The binder covers a mixed surface on the target, a cyanovirin-N domain-containing protein from Sordariales: a strand face rich in acidic side chains, a greasy patch of leucines, and loops that offer backbone polar groups, an exposed phenylalanine and several prolines. Both the structures and the outcomes described here are computed predictions; no assay has tested any of them.

Target sequence: MQLLTISRWVAAVPALATAVTAYGNFSHTCQDIELVKTDVRATCLDETAAILYTNELDLNLCVGLDQTTAQLKWELLGKFSLYCVNCALAWIPAPLLTCSCAPLAGGNANNATLNLDDGVGNSNGTLTCRTGQGFPVSKPKRST

Starting binder sequence: DLELFARALASYTEEQKELIAEHPKDYAEQFRRMFKRYGGLTGEQLREFRKAFKKNPALAEELLRRIA

Predicted complex (target, then binder):
Amino acid sequence: MQLLTISRWVAAVPALATAVTAYGNFSHTCQDIELVKTDVRATCLDETAAILYTNELDLNLCVGLDQTTAQLKWELLGKFSLYCVNCALAWIPAPLLTCSCAPLAGGNANNATLNLDDGVGNSNGTLTCRTGQGFPVSKPKRST
Amino acid sequence: DLELFARALASYTEEQKELIAEHPKDYAEQFRRMFKRYGGLTGEQLREFRKAFKKNPALAEELLRRIA
């Protein structure tokens, strides 16, 4: 049951396109978000908001390419980097993965995008997607 | 550090461990990267790894075989 209307004056559109899982919206509690090869790296608050953890999540674990549309999509072990080059993060209120991608069968390269806030979350300071977990890359520090 | 390594291992959900069991080759590469970042395959790290997968020890050993 979705209770979004109890605390919000949202329009009558019932399209509750919420995440199916707790995975999503990592940019709300993470900072210093960057792409490092195939990894998203970020510095994220733990559940107490007292400690910051810097970690990297390999997006090949949860991002692939739709072979028909040449669009990035959430996919178990999708290994998007087999099909995509020149990837970067762009910002259109959220971290947008942007790559030049071509399907395995070939064809023209397509500029593909995926909003990482739709599938990457922060679980107690660790970057997470449904099919993967980040790993820490430095010592944690206190949030000030 | 060992605490940070252990924390990262503890963050895996049981659903994710089932996925790892279905795809041990792909996930072993991720764990190999993790072990290398924390100084390789020390006895303390191996103990923490086996602890994290204690409900499926065969999976832990399969992953460690592929990592080494």
């Amino acid at each position: 049951m979705q209770l979004l209307t109890i605390s919000r004056w949202v329009a009558a559109v019932p399209a509750l396109a919420t995440a199916v899982t707790a995975y999503g919206n990592f940019s709300h509690t993470c900072q210093d978000i960057e792409l490092v090869k195939t990894d998203v790296r970020a510095t994220c608050l733990d559940e107490t908001a007292a400690i910051l953890y810097t970690n990297e999540l390999d997006l090949n674990l949860c991002v692939g390419l739709d072979q028909t549309t040449a669009q990035l999509k959430w996919e178990l072990l999708g290994k998007f980097s087999l099909y995509c080059v020149n990837c970067a993060l762009a910002w259109i209120p959220a971290p947008l993965l942007t790559c030049s991608c071509a399907p395995l069968a070939g064809g023209n390269a397509n500029n593909a995008t995926l909003n990482l806030d739709d599938g990457v979350g922060n679980s107690n300071g660790t970057l997470t997607c449904r099919t993967g977990q980040g790993f820490p890359v430095s010592k944690p520090k206190r949030s000030t | 550090d060992l605490e940070l390594f252990a924390r990262a291992l503890a963050s895996y959900t049981e659903e994710q461990k089932e996925l790892i069991a279905e795809h041990p080759k792909d996930y072993a590469e991720q764990f190999r990267r993790m072990f290398k970042r924390y100084g390789g395959l020390t006895g303390e790290q191996l103990r923490e790894f086996r602890k994290a997968f204690k409900k499926n020890p065969a999976l832990a050993e399969e992953l460690l075989r592929r990592i080494a």

The starting binder is a 68-residue helical minibinder. From its helix 3, R33 forms salt bridges with target D39 and D58, R37 pairs with target E56, and D26 pairs with target K79. Binder H23 and Y27 lie against target L77, Q16 in helix 2 hydrogen-bonds along the target loop at C129, R130 and Q133, and L4 and R7 in helix 1 meet target Y53. Each design below is compared with the parent sequence, the best one so far, which at first is this starting binder.

The first design is D26L+R37E, both in helix 3. D26 touches target L77 and pairs with K79; R37 pairs with target E56 and rests on F135 and V137. The predicted effect on affinity is strongly detrimental, and the parent sequence stands. L26 still lies against L77 and K79, but without a charge, while E37 keeps only V137. Binder R33 picks up a salt bridge with target E56. The likely cost is electrostatic: one change removes a charge pair, and the other puts an acid near an acidic target residue.

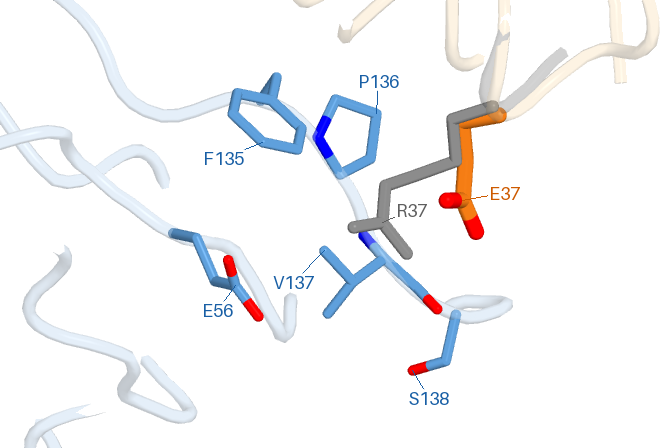
R37E, with the old side chain in gray, the new one in orange and target residues E56, F135, P136, V137 and S138 in blue. Throughout, dashed lines are the polar contacts of just the one model drawn; the text counts only contacts that most of the models share.

R33L+R37E changes two arginines of helix 3. R33 bridges target D39 and D58 and touches F135; R37 has the E56 and loop contacts already described. With both changes, the association of binder and target seems, in the prediction, to deteriorate, and neither is kept. L33 holds no lasting contact, and E37 only grazes target P136 and V137. Losing two positive charges opposite an acidic surface is a plausible reason, though the contacts do not show why the drop is smaller than for the previous design.

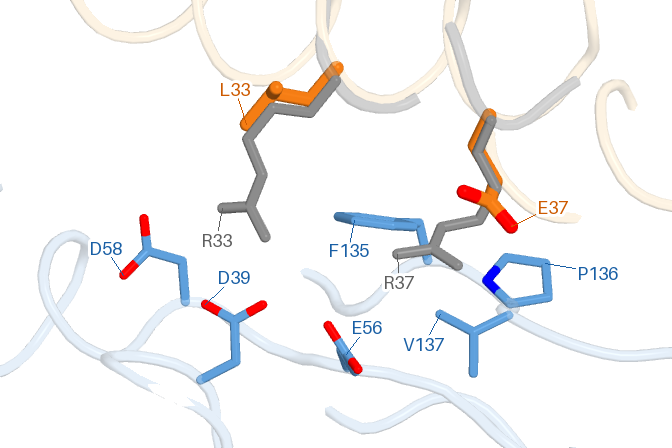
R33L and R37E, drawn with target residues D39, E56, D58, F135, P136 and V137.

The next design, L4V+Q16R+H23Y+Y38F, spreads over the interface. L4 touches target Y53, P136 and P140; Q16 hydrogen-bonds to the backbone of C129 and R130 and to Q133; H23 lies against L76 and L77; Y38 hydrogen-bonds to the backbone of P136 and rests on it. Compared with the parent sequence, this design is predicted to reduce affinity greatly, so the parent is retained. V4 and F38 each touch only P136, Y23 keeps both leucines, and R16 bonds to the backbone of C129 and G132 and to Q133. Binder L19 and Y27 also lose leucine contacts. The smaller V4 may contribute, but the four changes cannot be separated.

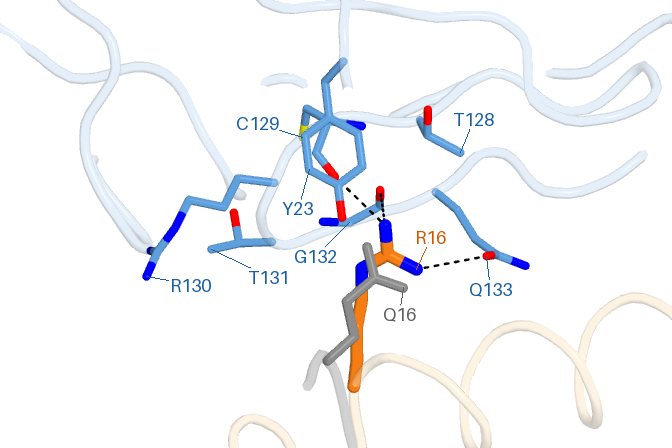
Q16R, beside target residues Y23, T128, C129, R130, T131, G132 and Q133.

Y12N+Q16G+D26E+R33K combines a loop residue with three helical ones. Y12 rests on target Q133, Q16 hydrogen-bonds along the 129–133 loop, D26 pairs with K79, and R33 pairs with D39 and D58. Under these changes, predicted binding to the target is much worse, and the parent sequence is unchanged. The model offers no dependable placement, so new contacts cannot be read. One likely factor is that glycine has no side chain to replace the hydrogen bonds of Q16.

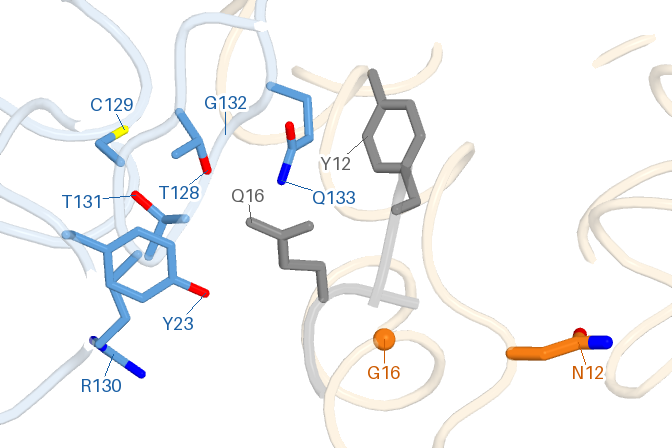
Y12N and Q16G, with the variant laid onto the earlier design's pose, near target residues Y23, T128, C129, R130, T131, G132 and Q133.

H23I+Y38W alters a loop residue that lies against target L76 and L77 and a helix 3 residue that hydrogen-bonds to the backbone of P136. With these changes the binder likely ranks far below the parent sequence, which remains the reference. Again no reliable pose emerges. Isoleucine should tolerate a leucine patch, so the contacts do not explain the size of the loss; the greater bulk of tryptophan beside P136 is one possibility.

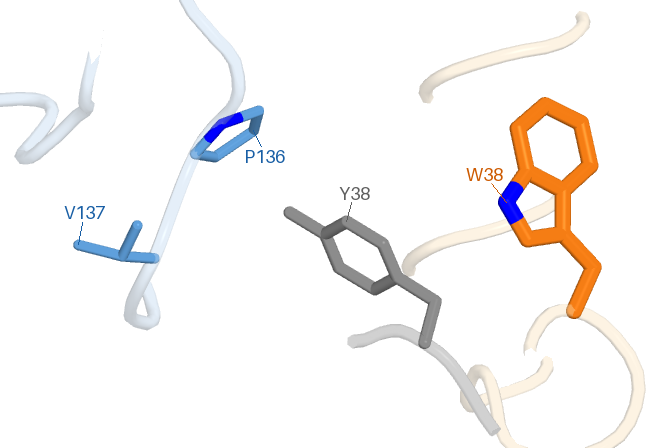
Y38W, with the variant laid onto the earlier design's pose, beside target residues P136 and V137.

S11G+Q30N makes two side chains smaller. S11, in helix 1, only brushes target T126 and Q133; Q30, in helix 3, hydrogen-bonds to D58 and lies against D58 and L61. The computed binding verdict is improved, and both changes are carried into a new parent sequence. The backbone of G11 now hydrogen-bonds to target Q133, which may help. N30 keeps L61 but gives up D58, and Y38 no longer rests on P136, so the contacts are mixed and neither change can be credited alone.

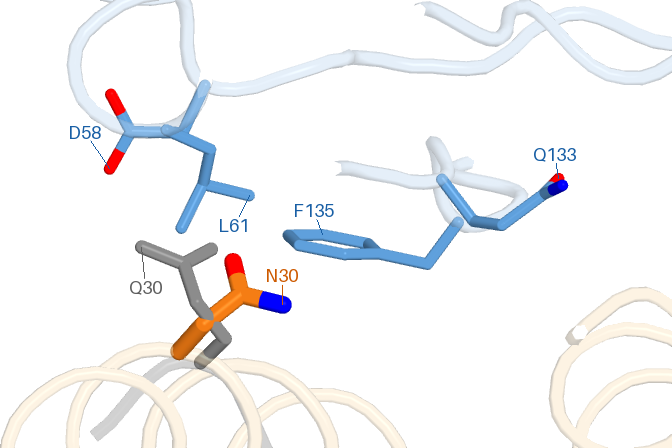
Q30N, with target residues D58, L61, Q133 and F135 drawn.

L4M+D26Y+R33Y+Y38R starts from that new parent. L4 touches target Y53, P136 and P140, D26 pairs with K79, R33 bridges D39 and D58, and Y38 hydrogen-bonds to the backbone of P136. The expected effect on affinity is strongly detrimental, and none of the four is kept. M4 loses Y53, and R38 keeps the bond to the P136 backbone. Y26 hydrogen-bonds to the backbone of N60 and touches L61, L77 and K79. Y33 merely skims target K37 and D39. Some neighboring contacts appear and others vanish, but an uncharged tyrosine cannot replace the salt bridges of R33, a probable part of the cost.

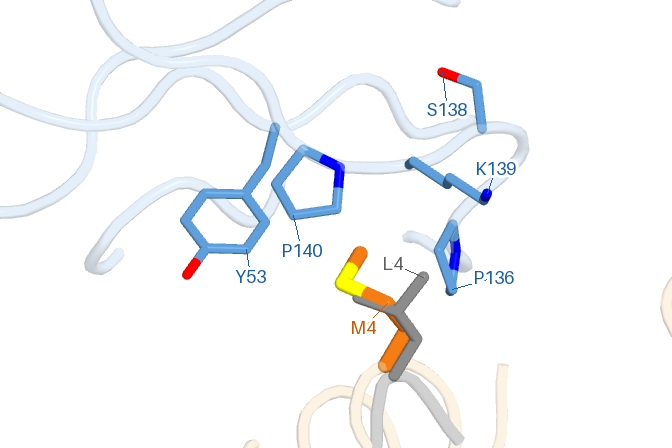
L4M, drawn with target residues Y53, P136, S138, K139 and P140.

G43E+Q45F falls in helix 4, where neither original residue has a lasting contact with the target. With these changes, the association seems to hold in the prediction, and the parent sequence is kept. The new side chains do not reach the target either. A salt bridge between binder D1 and target K139 disappears without visible consequence. Distance from the interface is the simplest explanation.

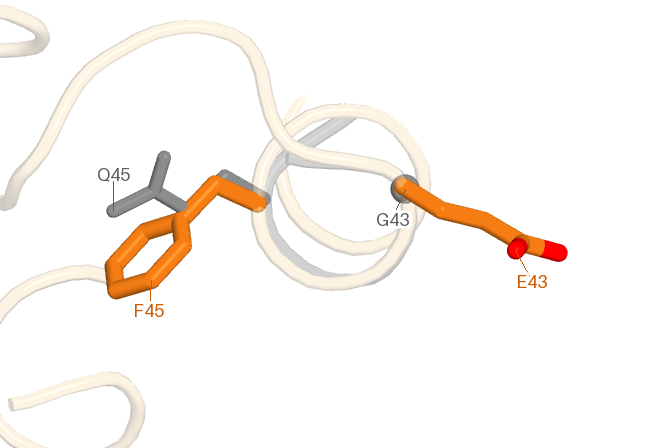
G43E and Q45F, with no target residue close enough to be drawn.

Q16E+N30E introduces two acids. Q16 hydrogen-bonds to the backbone of target C129, R130 and G132 and to Q133; N30 lies against L61. Compared with the parent sequence, the design is predicted to reduce affinity greatly, and it is set aside. E16 keeps only the bond to Q133. E30 touches L61 and D58, the latter a residue of like charge, and that repulsion probably counts against it. Binder D1 and R7 also lose polar contacts, with K139 and Y53.

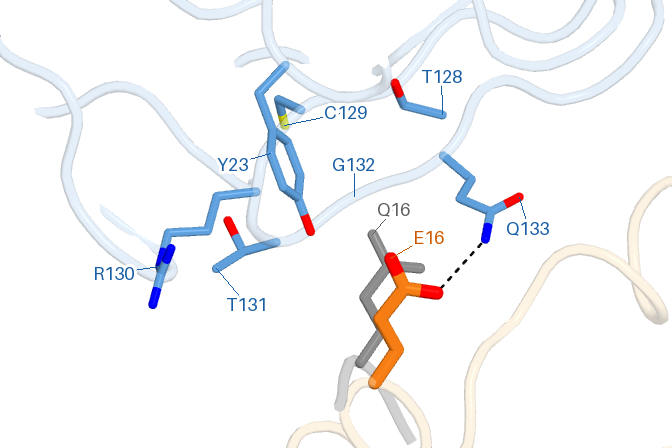
Q16E, beside target residues Y23, T128, C129, R130, T131, G132 and Q133.

R37H+Q45Y pairs an interface change with a remote one. R37 bridges target E56 and rests on V137; Q45 makes no lasting contact. Under these changes, predicted binding is essentially unaffected, and the parent sequence stays in place. H37 lies against F135 and V137 and hydrogen-bonds to the backbone of V137, while binder R33 gains a salt bridge with E56. Those contacts may offset the lost R37 pairing. Y45 remains clear of the target, and contacts from D1 and A8 are lost.

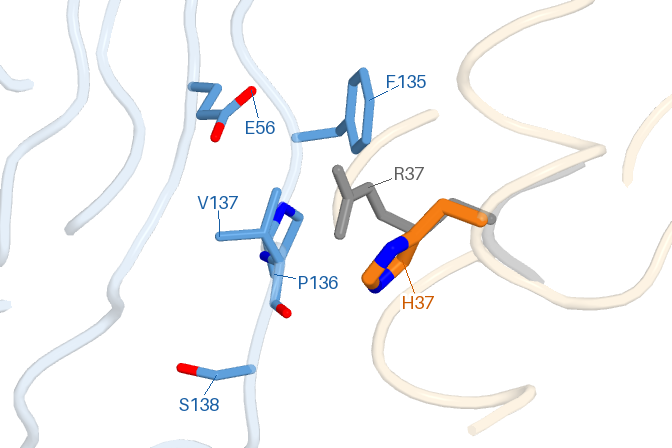
R37H, with target residues E56, F135, P136, V137 and S138 drawn.

R7L+E15D+Q16E+H23V changes four residues at once. R7 hydrogen-bonds to target Y53 and T126 and to the backbone of N124; E15 lightly touches R130; Q16 serves the 129–133 loop; H23 lies against L76 and L77. With these changes the binder likely ranks far below the parent sequence, which is retained. No trustworthy pose is available. Leucine cannot form the hydrogen bonds of R7, one plausible contribution among four.

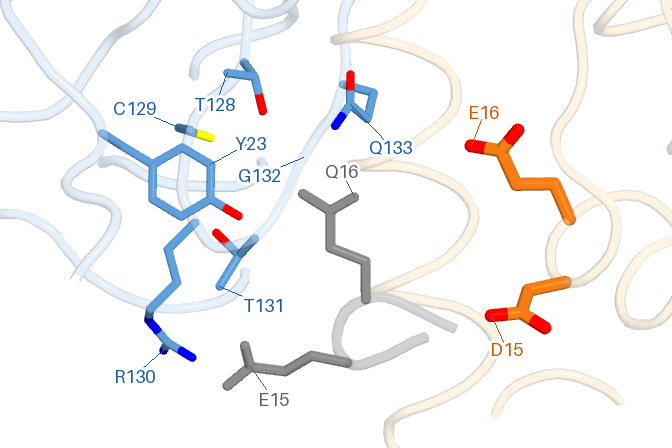
E15D and Q16E, with the variant laid onto the earlier design's pose, near target residues Y23, T128, C129, R130, T131, G132 and Q133.

H23W+M34Q involves two residues that face greasy parts of the target: H23 touches L76 and L77, and M34, in helix 3, rests on F135. The computed binding verdict is much worsened, and the parent sequence does not change. The model does not settle on a pose. Glutamine is more polar than methionine and probably suits the F135 ring less well, but the effect of W23 cannot be separated from it.

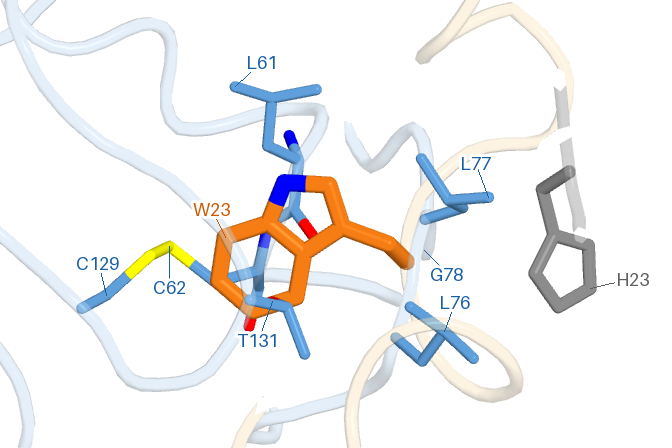
H23W, with the variant laid onto the earlier design's pose, beside target residues L61, C62, L76, L77, G78, C129 and T131.

E18R+Y38F+L41P+L46I includes one interface position. Y38 hydrogen-bonds to the backbone of target P136; E18, L41 and L46 have no lasting target contact. The predicted effect on affinity is beneficial, and all four changes join the parent sequence. F38 gives up the hydrogen bond but rests on P136, a reasonable match of nonpolar surfaces. The other three still do not touch the target, so the contacts do not reveal their share. Binder R37 now sits near the like-charged target R41, and D1 loses K139.

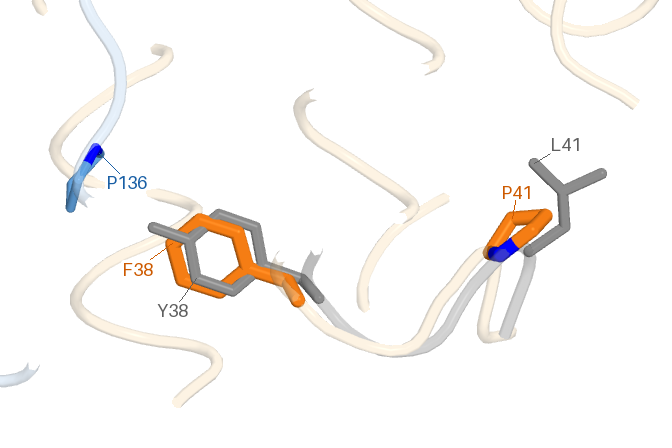
Y38F and L41P, with target residue P136 drawn.

H23E+R37K tests both ends of the interface. H23 touches target L76 and L77; R37 bridges E56, rests on F135 and V137, and sits near R41. With these changes, the association seems, by prediction, to deteriorate sharply, and the parent sequence stands. K37 keeps E56 and F135 but loses V137. E23 touches only L77, and a charged side chain is probably a poor partner for leucines. Binder L4, R7 and Q16 each lose a contact as well.

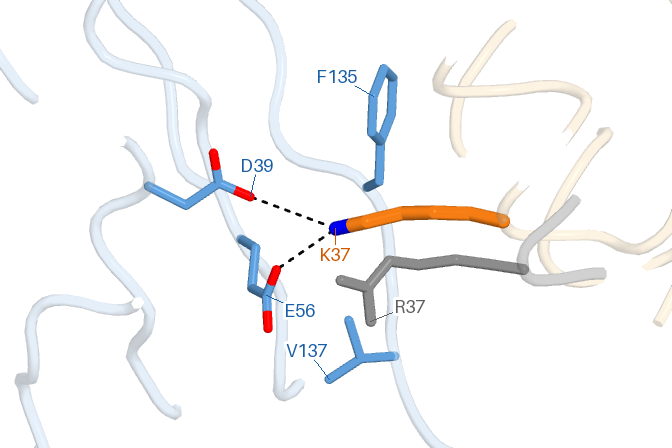
R37K, drawn with target residues D39, E56, F135 and V137.

D26Y+N30R works along helix 3. D26 touches target L77 and pairs with K79; N30 lies against L61. Compared with the parent sequence, the design is predicted to reduce affinity greatly, and neither change is adopted. R30 gains salt bridges with D39 and D58, and Y26 touches L61, L77 and K79. Yet R33 loses its bridge to D39, and L19 and H23 lose L76. The neutral Y26 cannot pair with K79, which may matter, but the gained contacts leave the large loss only partly explained.

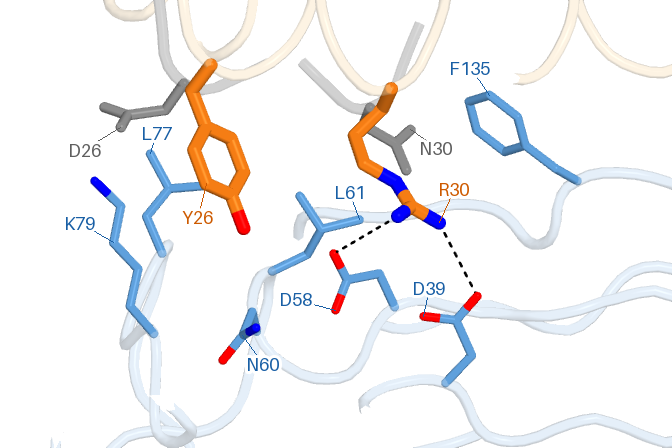
D26Y and N30R, beside target residues D39, D58, N60, L61, L77, K79 and F135.

Y12T+Q16S+Y27N+N30Y reshapes helix 3 and the helix 2 region. Y12 rests on target Q133, Q16 hydrogen-bonds along the 129–133 loop, Y27 touches L61 and L77 and hydrogen-bonds to the backbone of T131, and N30 lies against L61. Under these changes, predicted binding is much worse, and the parent sequence is kept. No dependable pose results. Smaller side chains at 12, 16 and 27 probably cover less of the target, though no single change can be blamed.

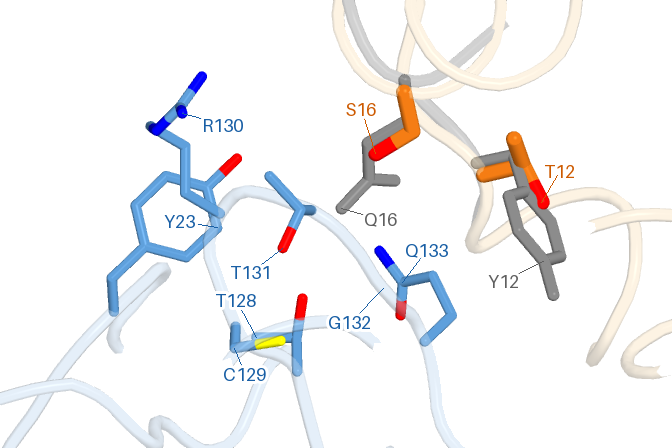
Y12T and Q16S, with the variant laid onto the earlier design's pose, near target residues Y23, T128, C129, R130, T131, G132 and Q133.

The best design overall carries S11G+Q30N+E18R+Y38F+L41P+L46I and is predicted to bind far better than the starting binder. In its confidently modelled interface, R33 bridges target D39, E56 and D58, R37 also bridges E56, and E15 pairs with R130.

Final binder sequence: DLELFARALAGYTEEQKRLIAEHPKDYAENFRRMFKRFGGPTGEQIREFRKAFKKNPALAEELLRRIA

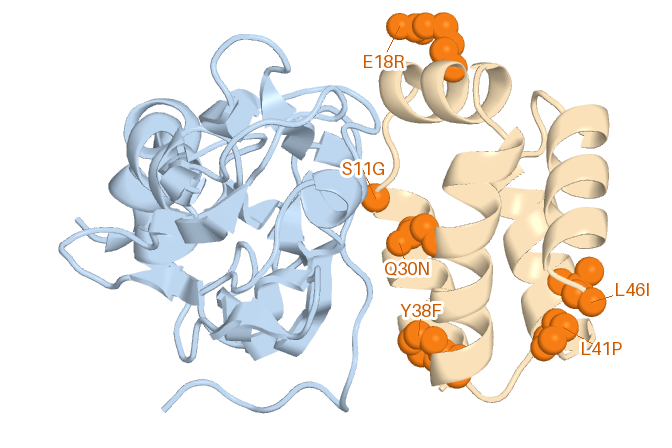
The whole final complex, with the target in pale blue, the binder in pale orange and the side chains that differ from the start as orange spheres.

The predictions favor a binder that answers each part of this surface in kind. Opposite the acidic residues D39, E56 and D58, position 33 favors arginine; leucine, lysine and tyrosine all appear in weaker designs, though always with other changes. Position 37 tolerates histidine beside a remote change, whereas glutamate appears only in losing designs; lysine also loses, but alongside H23E. Position 30 favors a small, neutral asparagine, with glutamate, arginine and tyrosine all found in poor combinations.

At position 26, aspartate pairs with K79, and no tested replacement holds up. Position 16 favors glutamine, whose side chain serves the 129–133 loop; arginine, glycine, glutamate and serine all occur in much weaker designs. Position 23 favors the original histidine against L76 and L77, and even greasy replacements there come with losses. Y27, M34, L4, R7 and Y12 are also best left alone on present evidence, although none was changed by itself.

Position 38 suits a flat, nonpolar phenylalanine against P136 in the best design, but the same change also sits in a losing one, so its value depends on context or on its companions. Helix 4 positions 43 and 45 lie clear of the target and seem free to vary. Above all, the predictions advise against placing acids near the acidic strands and against trading away the polar contacts of Q16 and R33.